The target was the 10 kDa chaperonin from Planctomycetota.

Target sequence: MASSSTNKQGIEIVEPIGTRVLIRKDEDKKITKVGIHLPDKIEIPTLTGRIVAISMQIDRDEDYPIKQYDRILFNPKNGVPVDFEGDNRLFVIPVEDVVAVFRKEE

Starting binder sequence: DEEEIEELIEELEDEEDEDERKDARYNLRRGLRAMQQIRQSGGSSSSLRAKARQIIRDLREVKQASENIRRIYRRAADVFERMLNQ

A model of the two together, with the target as the first chain:
């Protein structure tokens, strides 16, 4: 009587757990070598990105003022990189490393 | 139908912004997974259905994406809502 019909292909996603969020970091801005030869050019890390998913714990907790799809400023130091389907800009970060959320008025 | 969502996912490949394509693919697949979970639970779990309604609402309210992606999100939300009501 238990008929579990699951798709053989399976739908795989990356879900953050605990007090974590899944984000996609914006691409770093690079000064192209063509036309620019400043020797102290360090790639300036882009500390902005987009929340791709939030954990269920955060979703249920109104004290966290973040939502899926928010654009954020974040601290990358404790991020765990996720290599998923060729997307290498995904990171799971602790929610305390979300520094700011860009907001628009309702 | 799941097939309609897969067609929408294929339409994402026409979007020039790689990040928006990847985000949209994730979001549509998240909706599909929510529907799969409801089917696996026999269709009556109120918490799973509430999660699906949240996903549908969020898709309709996205503002930080291109006009093409927002249109695809809205179409996907309509499909998911039909699936949820079945």
């Amino acid at each position: 009587m238990a008929s579990s019909s699951t798709n053989k292909q399976g739908i795989e996603i990356v879900e953050p757990i605990g007090t974590r969020v899944l984000i996609r970091k914006d691409e770093d801005k690079k000064i192209t070598k063509v036309g620019i030869h400043l020797p102290d050019k360090i790639e300036i890390p882009t500390l902005t990105g987009r929340i791709v998913a939030i954990s269920m714990q955060i979703d249920r907790d109104e004290d966290y003022p973040i939502k899926q799809y928010d654009r954020i400023l974040f601290n990358p130091k404790n991020g765990v990189p996720v290599d998923f389907e060729g997307d290498n800009r995904l990171f799971v970060i602790p929610v305390e490393d979300v520094v700011a959320v860009f907001r628009k008025e309702e | 139908d799941e097939e309609e969502i897969e067609e929408l996912i294929e339409e994402l490949e026409d979007e020039e912004d790689e990040d928006e394509r990847k985000d949209a693919r994730y979001n549509l697949r998240r909706g599909l997974r929510a529907m799969q979970q409801i089917r696996q639970s026999g269709g009556s779990s109120s918490s799973l259905r509430a999660k699906a309604r949240q996903i549908i609402r969020d898709l309709r309210e996205v503002k930080q994406a291109s006009e093409n992606i927002r249109r695809i999100y809205r179409r996907a939300a309509d499909v998911f809502e039909r699936m949820l009501n079945q």

Every structure and binding outcome described here was computed, not measured.

Predicted binding by the Lys22Arg+Asn27Phe mutant resembled that of the starting design, which stayed the running best. On the binder's second helix, Phe27 kept the contact with the target's Tyr69 and added Val52 and Gln68, while Arg22 lost the lysine's salt bridge to the target's Asp87. The gain and the loss may have cancelled.

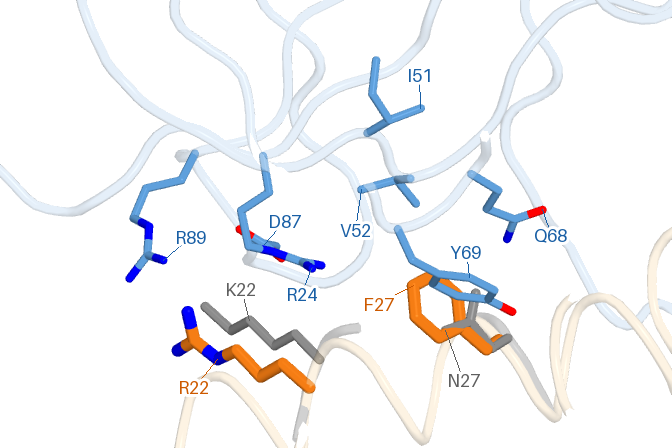
Lys22Arg+Asn27Phe near the target's Arg24, Val52, Tyr69 and Asp87, with old side chains gray, new ones orange and target residues blue. Dashes in these pictures mark polar contacts in a single prediction; the text counts only contacts that most of the models share.

Against the target, Tyr26Met+Arg29Lys+Asp58His+Lys63Glu made for a better predicted binder and became the running best. Flexible Met26 settled among the target's hydrophobic Ile13, Val14 and Phe84, and Lys29 stayed against Ile11, though both gave up hydrogen bonds to the target backbone. His58, on the third helix, hydrogen-bonded to the target's Asp59, and Glu63, in the following loop, formed a salt bridge with its Lys67. No one mutation could be given the credit.

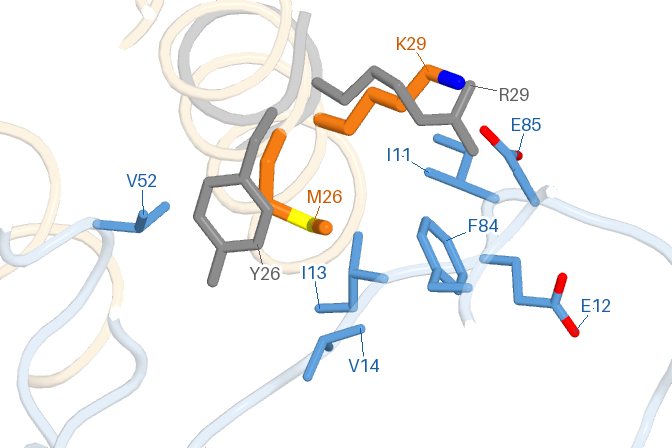
Tyr26Met and Arg29Lys beside the target's Ile11, Ile13, Val14 and Phe84.

Predicted affinity for the His58Glu mutant went down sharply, and no reliable binding mode emerged. Histidine had bonded to the target's Asp59 and rested against Gln68, so losing that fit may have mattered. Repulsion from Asp59 was at most a partial explanation, since the starting design had docked with an acid here.

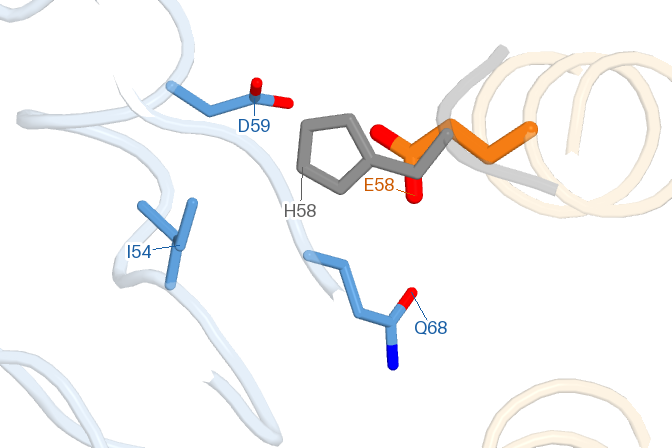
His58Glu with the target's Ile54, Asp59 and Gln68.

Modelled binding by the Arg33Val mutant surpassed that of the running best, and the mutation was kept. Arginine had touched the target's Ile13 and hydrogen-bonded to the backbone of Ile11, whereas valine nestled against both isoleucines. A compact nonpolar side chain probably suited this greasy patch better than a long charged one.

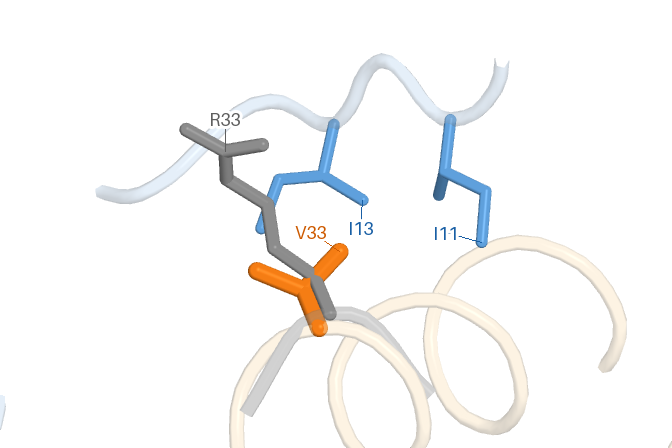
Arg33Val beside the target's Ile11 and Ile13.

Glu20Met made for a better binder in the predictions and was also carried forward. Both side chains only grazed the target's Tyr69, so the contacts did not explain the gain.

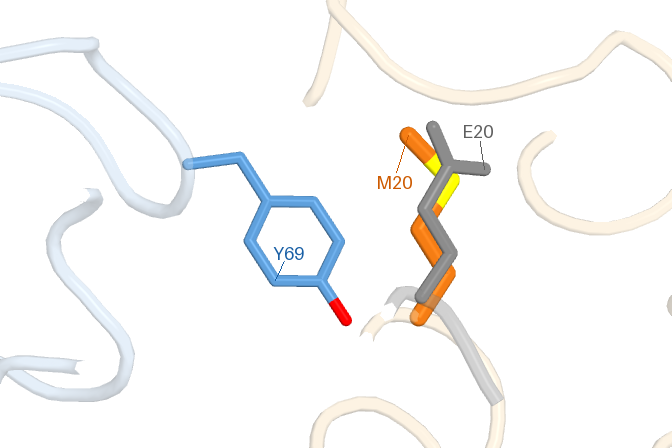
Glu20Met near the target's Tyr69.

Predicted affinity for the Arg25Asn+Asn27Arg mutant went down, so it was dropped. Asn25 lost the salt bridge to the target's Glu85. Arg27 traded a hydrogen bond with the target's Val52 backbone for bonds to the Ile51 backbone and Tyr69, and the binder's Asp23, Val62 and Ala65 each lost contacts. Either mutation could have been responsible.

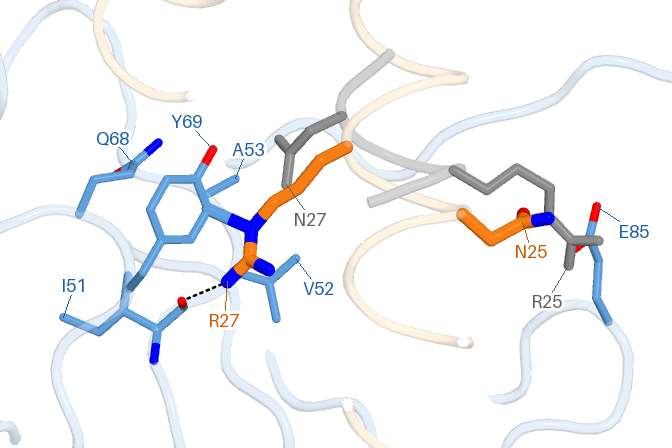
Arg25Asn+Asn27Arg with the target's Ile51, Val52, Tyr69 and Glu85.

Computed binding by the Lys22Tyr mutant trailed far behind that of the running best. Tyrosine lay against the target's Arg24, Asp87 and Leu90, but offered Asp87 only a hydrogen bond where lysine had made a salt bridge. The binder shifted, and its Asp19 and Asp23 lost contacts with the target's Arg24. A bulky neutral ring apparently disrupted this network of charges.

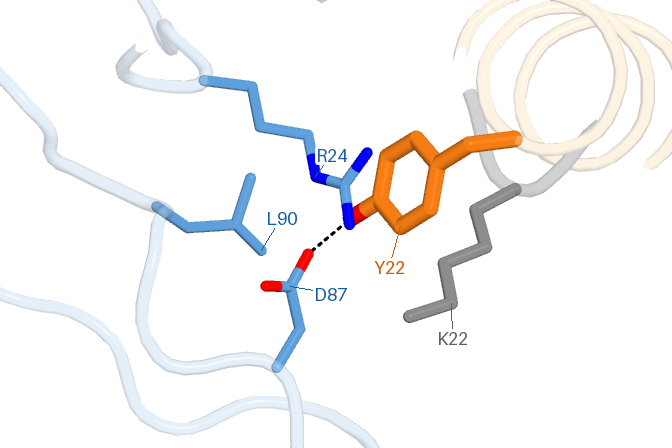
Lys22Tyr among the target's Arg24, Asp87 and Leu90.

Ala24Leu+Arg30Leu+Arg39Tyr+Val62Tyr made for a much worse predicted binder, with no dependable placement on the target. Arg30 had lain across the target's Ile13 and Ala53 and paired with Glu15, a salt bridge leucine cannot make. Ala24 and Val62 had both adjoined the target's Tyr69, where larger residues may have been crowded, while Arg39 had made no lasting contact. The effects could not be separated.

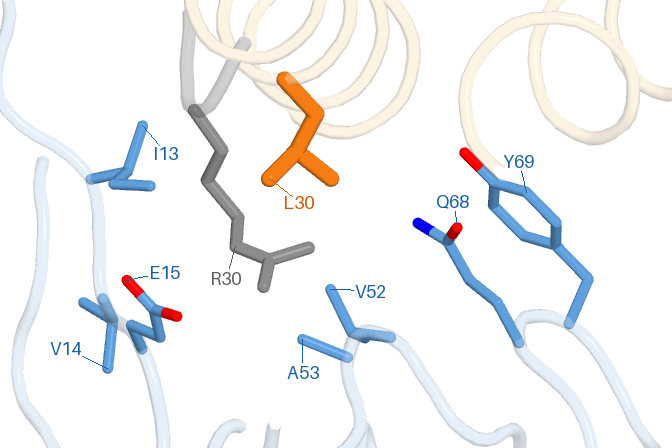
Arg30Leu near the target's Ile13, Glu15 and Ala53.

Predicted affinity for the Ala24Val mutant stayed about the same, and alanine was retained. Valine preserved the hydrogen bond from the binder's backbone to the target's Tyr69 and added side-chain contact with it, but the binder's Ala65 lost touch with that same tyrosine. There seemed to be room for a little more bulk, but no reward.

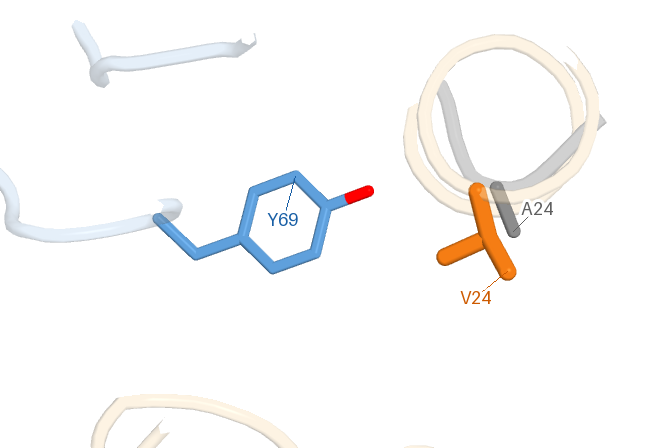
Ala24Val beside the target's Tyr69.

Modelled binding by the Glu2Met+Met26Trp+His58Asn+Glu61Ser mutant fell far short of the running best. Trp26 reached the target's Leu22, Val52 and Ala53 but left Phe84, and the binder's Asp23 lost its close fit against the target's Arg24 and Val52. Asn58 kept the hydrogen bond to the target's Asp59 without the histidine's packing. Positions 2 and 61 had little or no contact, which made the other two the likelier causes.

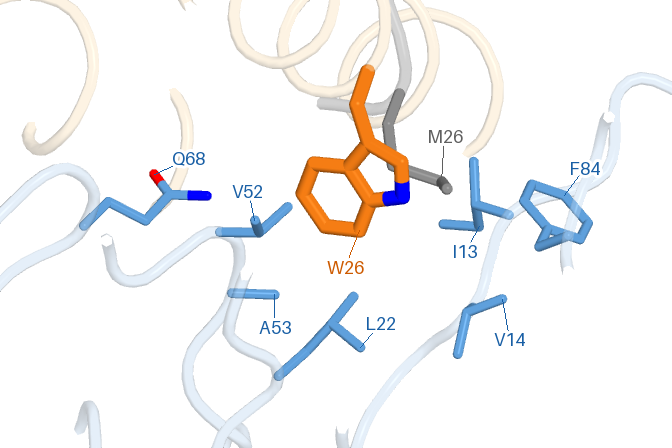
Met26Trp among the target's Ile13, Val14, Leu22, Val52 and Phe84.

Against the target, Lys29Val made for a far worse predicted binder. Valine touched the target's Ile13 instead of Ile11, while the binder's Leu32 came off Ile11 and its Met26 came off Ile13 and Val14. The long hydrocarbon stem of lysine, shared by the original arginine, probably supported this patch in a way that a short branched residue could not.

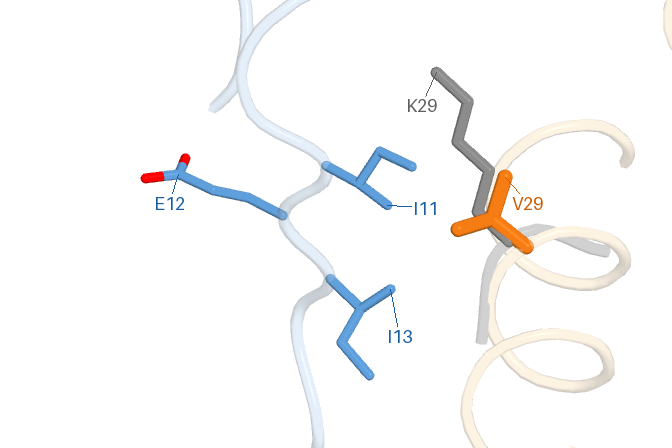
Lys29Val near the target's Ile11, Glu12 and Ile13.

Predicted affinity for the Arg57Met mutant went down. Arginine, on the third helix, had formed a salt bridge with the target's Asp59, and methionine found no lasting partner. The missing positive charge was the likely cause.

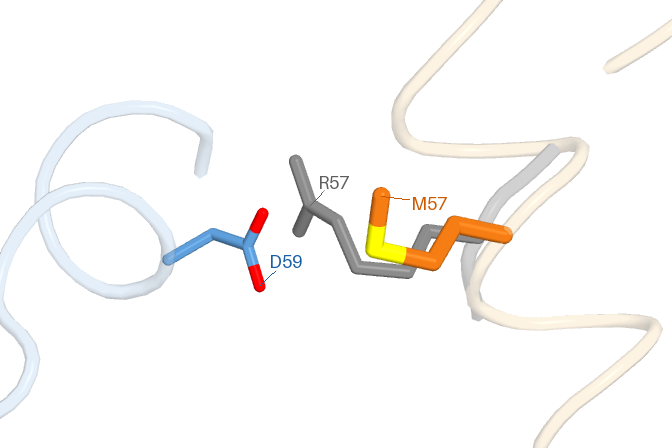
Arg57Met with the target's Asp59.

Computed binding by the Glu2Pro mutant resembled that of the running best, which stayed in place. Neither residue engaged the target steadily, and proline is generally easy to accommodate at the very start of a helix.

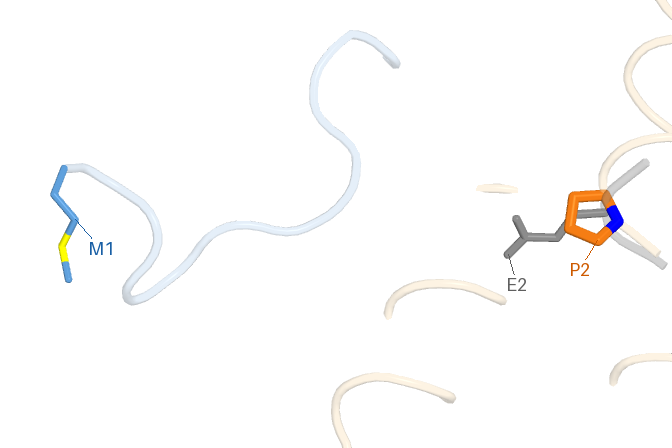
Glu2Pro with the target's Met1.

Asp19Gly+Asn27Arg+Ala65His+Tyr73Glu made for a much worse binder in the predictions. Gly19 gave up the salt bridge to the target's Arg89, and Arg27 again lost the bond to the Val52 backbone. His65 left the target's Tyr69, and Glu73, on the fourth helix, lost the tyrosine's hydrogen bonds to Gln68 and Tyr69. With so many anchors gone together, none could be singled out.

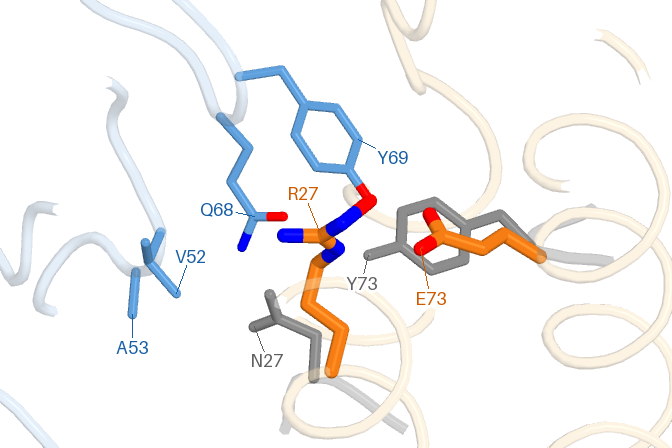
Asn27Arg and Tyr73Glu around the target's Val52, Gln68 and Tyr69.

Predicted affinity for the Lys22Trp+Ala24Phe+Gln36Leu+Gln64Tyr mutant went down steeply. Like tyrosine before it, Trp22 gained packing but forfeited the salt bridge to the target's Asp87, and the binder's Asp19 and Asp23 again lost contacts with the target's Arg24. Phe24 lost its backbone bond to the target's Tyr69, Leu36 remained peripheral, and Tyr64 leaned on the target's Arg50 and Tyr69. The repeated pattern suggested that position 22 contributed.

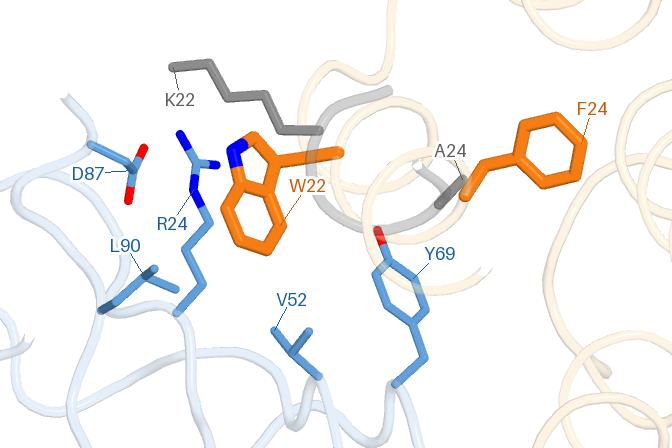
Lys22Trp and Ala24Phe near the target's Arg24, Tyr69, Asp87 and Leu90.

Modelled binding by the Arg30Lys mutant trailed that of the running best by a wide margin, with no trustworthy docked structure. Positive charge alone was evidently not enough. Arginine's greater reach and flat guanidinium group probably let it cover the target's Ile13 and Ala53 while pairing with Glu15.

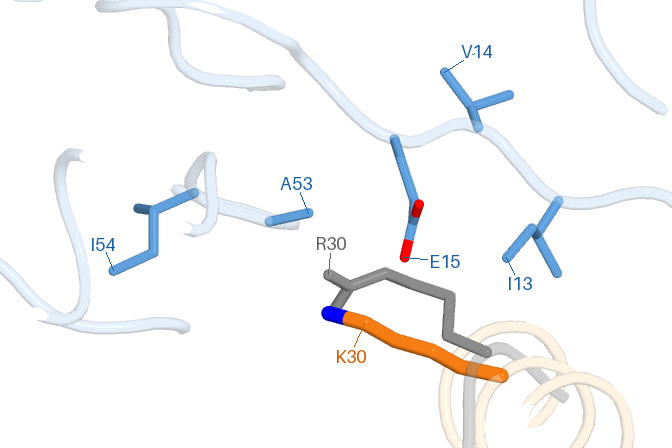
Arg30Lys beside the target's Ile13, Glu15 and Ala53.

Against the target, Val62Ala+Tyr73His made for a better predicted binder and became the running best. Both smaller residues let go of the target's Gln68 but stayed against Tyr69, with His73 still hydrogen-bonded to it. The binder's Asn27 and Gln64 also engaged that tyrosine, and Met20 reached the target's Arg50. Trimming the pair may have allowed a closer fit.

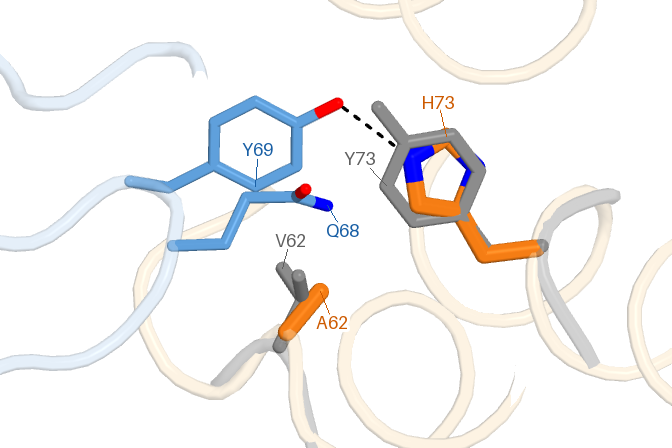
Val62Ala+Tyr73His around the target's Gln68 and Tyr69.

Predicted affinity for the Lys22Arg+Asn27Thr+His58Asp+Leu59Met mutant stayed about the same, so it was not adopted. Arg22 preserved the salt bridge to the target's Asp87, Thr27 kept only the hydrogen bond to Gln68, and Met59 had no persistent contact. Asp58 lost the histidine's interactions and sat near the like-charged target Asp59. The contacts did not explain why this was tolerated when His58Glu had not been.

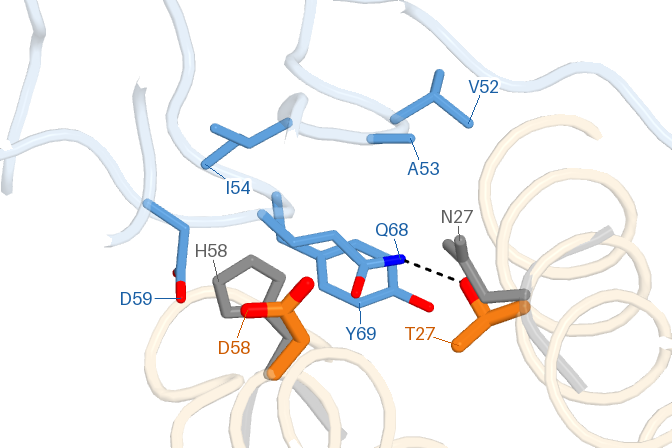
Asn27Thr and His58Asp with the target's Val52, Asp59, Gln68 and Tyr69.

The best design overall carried Glu20Met+Tyr26Met+Arg29Lys+Arg33Val+Asp58His+Val62Ala+Lys63Glu+Tyr73His. It was predicted to bind far better than the starting design, with a confidently modelled interface.

Final binder sequence: DEEEIEELIEELEDEEDEDMRKDARMNLKRGLVAMQQIRQSGGSSSSLRAKARQIIRHLREAEQASENIRRIHRRAADVFERMLNQ

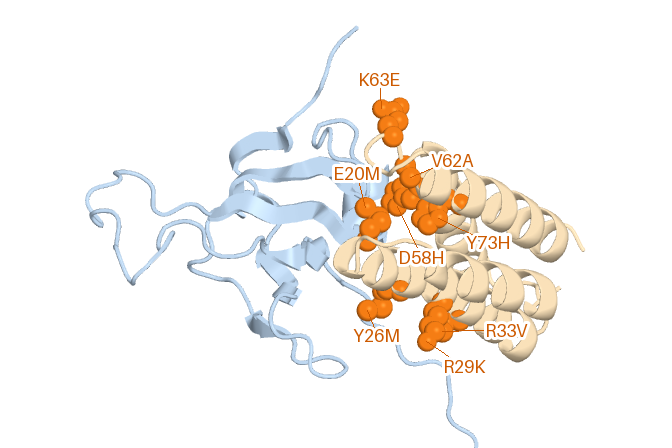
The final complex, with the target pale blue, the binder pale orange and side chains that differ from the start shown as orange spheres.

The predictions favored a binder whose second helix covered the target's hydrophobic Ile11, Ile13, Val14 and Phe84, using methionine at 26, a long side chain at 29, leucine at 32 and valine at 33. They also favored matching the surrounding charges: Arg30 for the target's Glu15, lysine or arginine at 22 for its Asp87, and aspartates at 19 and 23 for its Arg24, Arg50 and Arg89. Further along the binder, Arg57 and His58 met the target's Asp59, and Glu63 met its Lys67. Around the target's Tyr69, the best design used small residues at 24 and 62, hydrogen-bonding Asn27 and His73, and methionine at 20.

The clearest things to avoid were tyrosine at 22, valine at 29, lysine at 30, glutamate at 58 and removal of the charge at 57, each of which lowered predicted binding on its own. Tryptophan at 22 or 26, arginine at 27, leucine at 30 and large residues at 24 or 62 were suspect, but appeared only in combinations. Extra bulk did not help when it came at the cost of the existing salt bridges.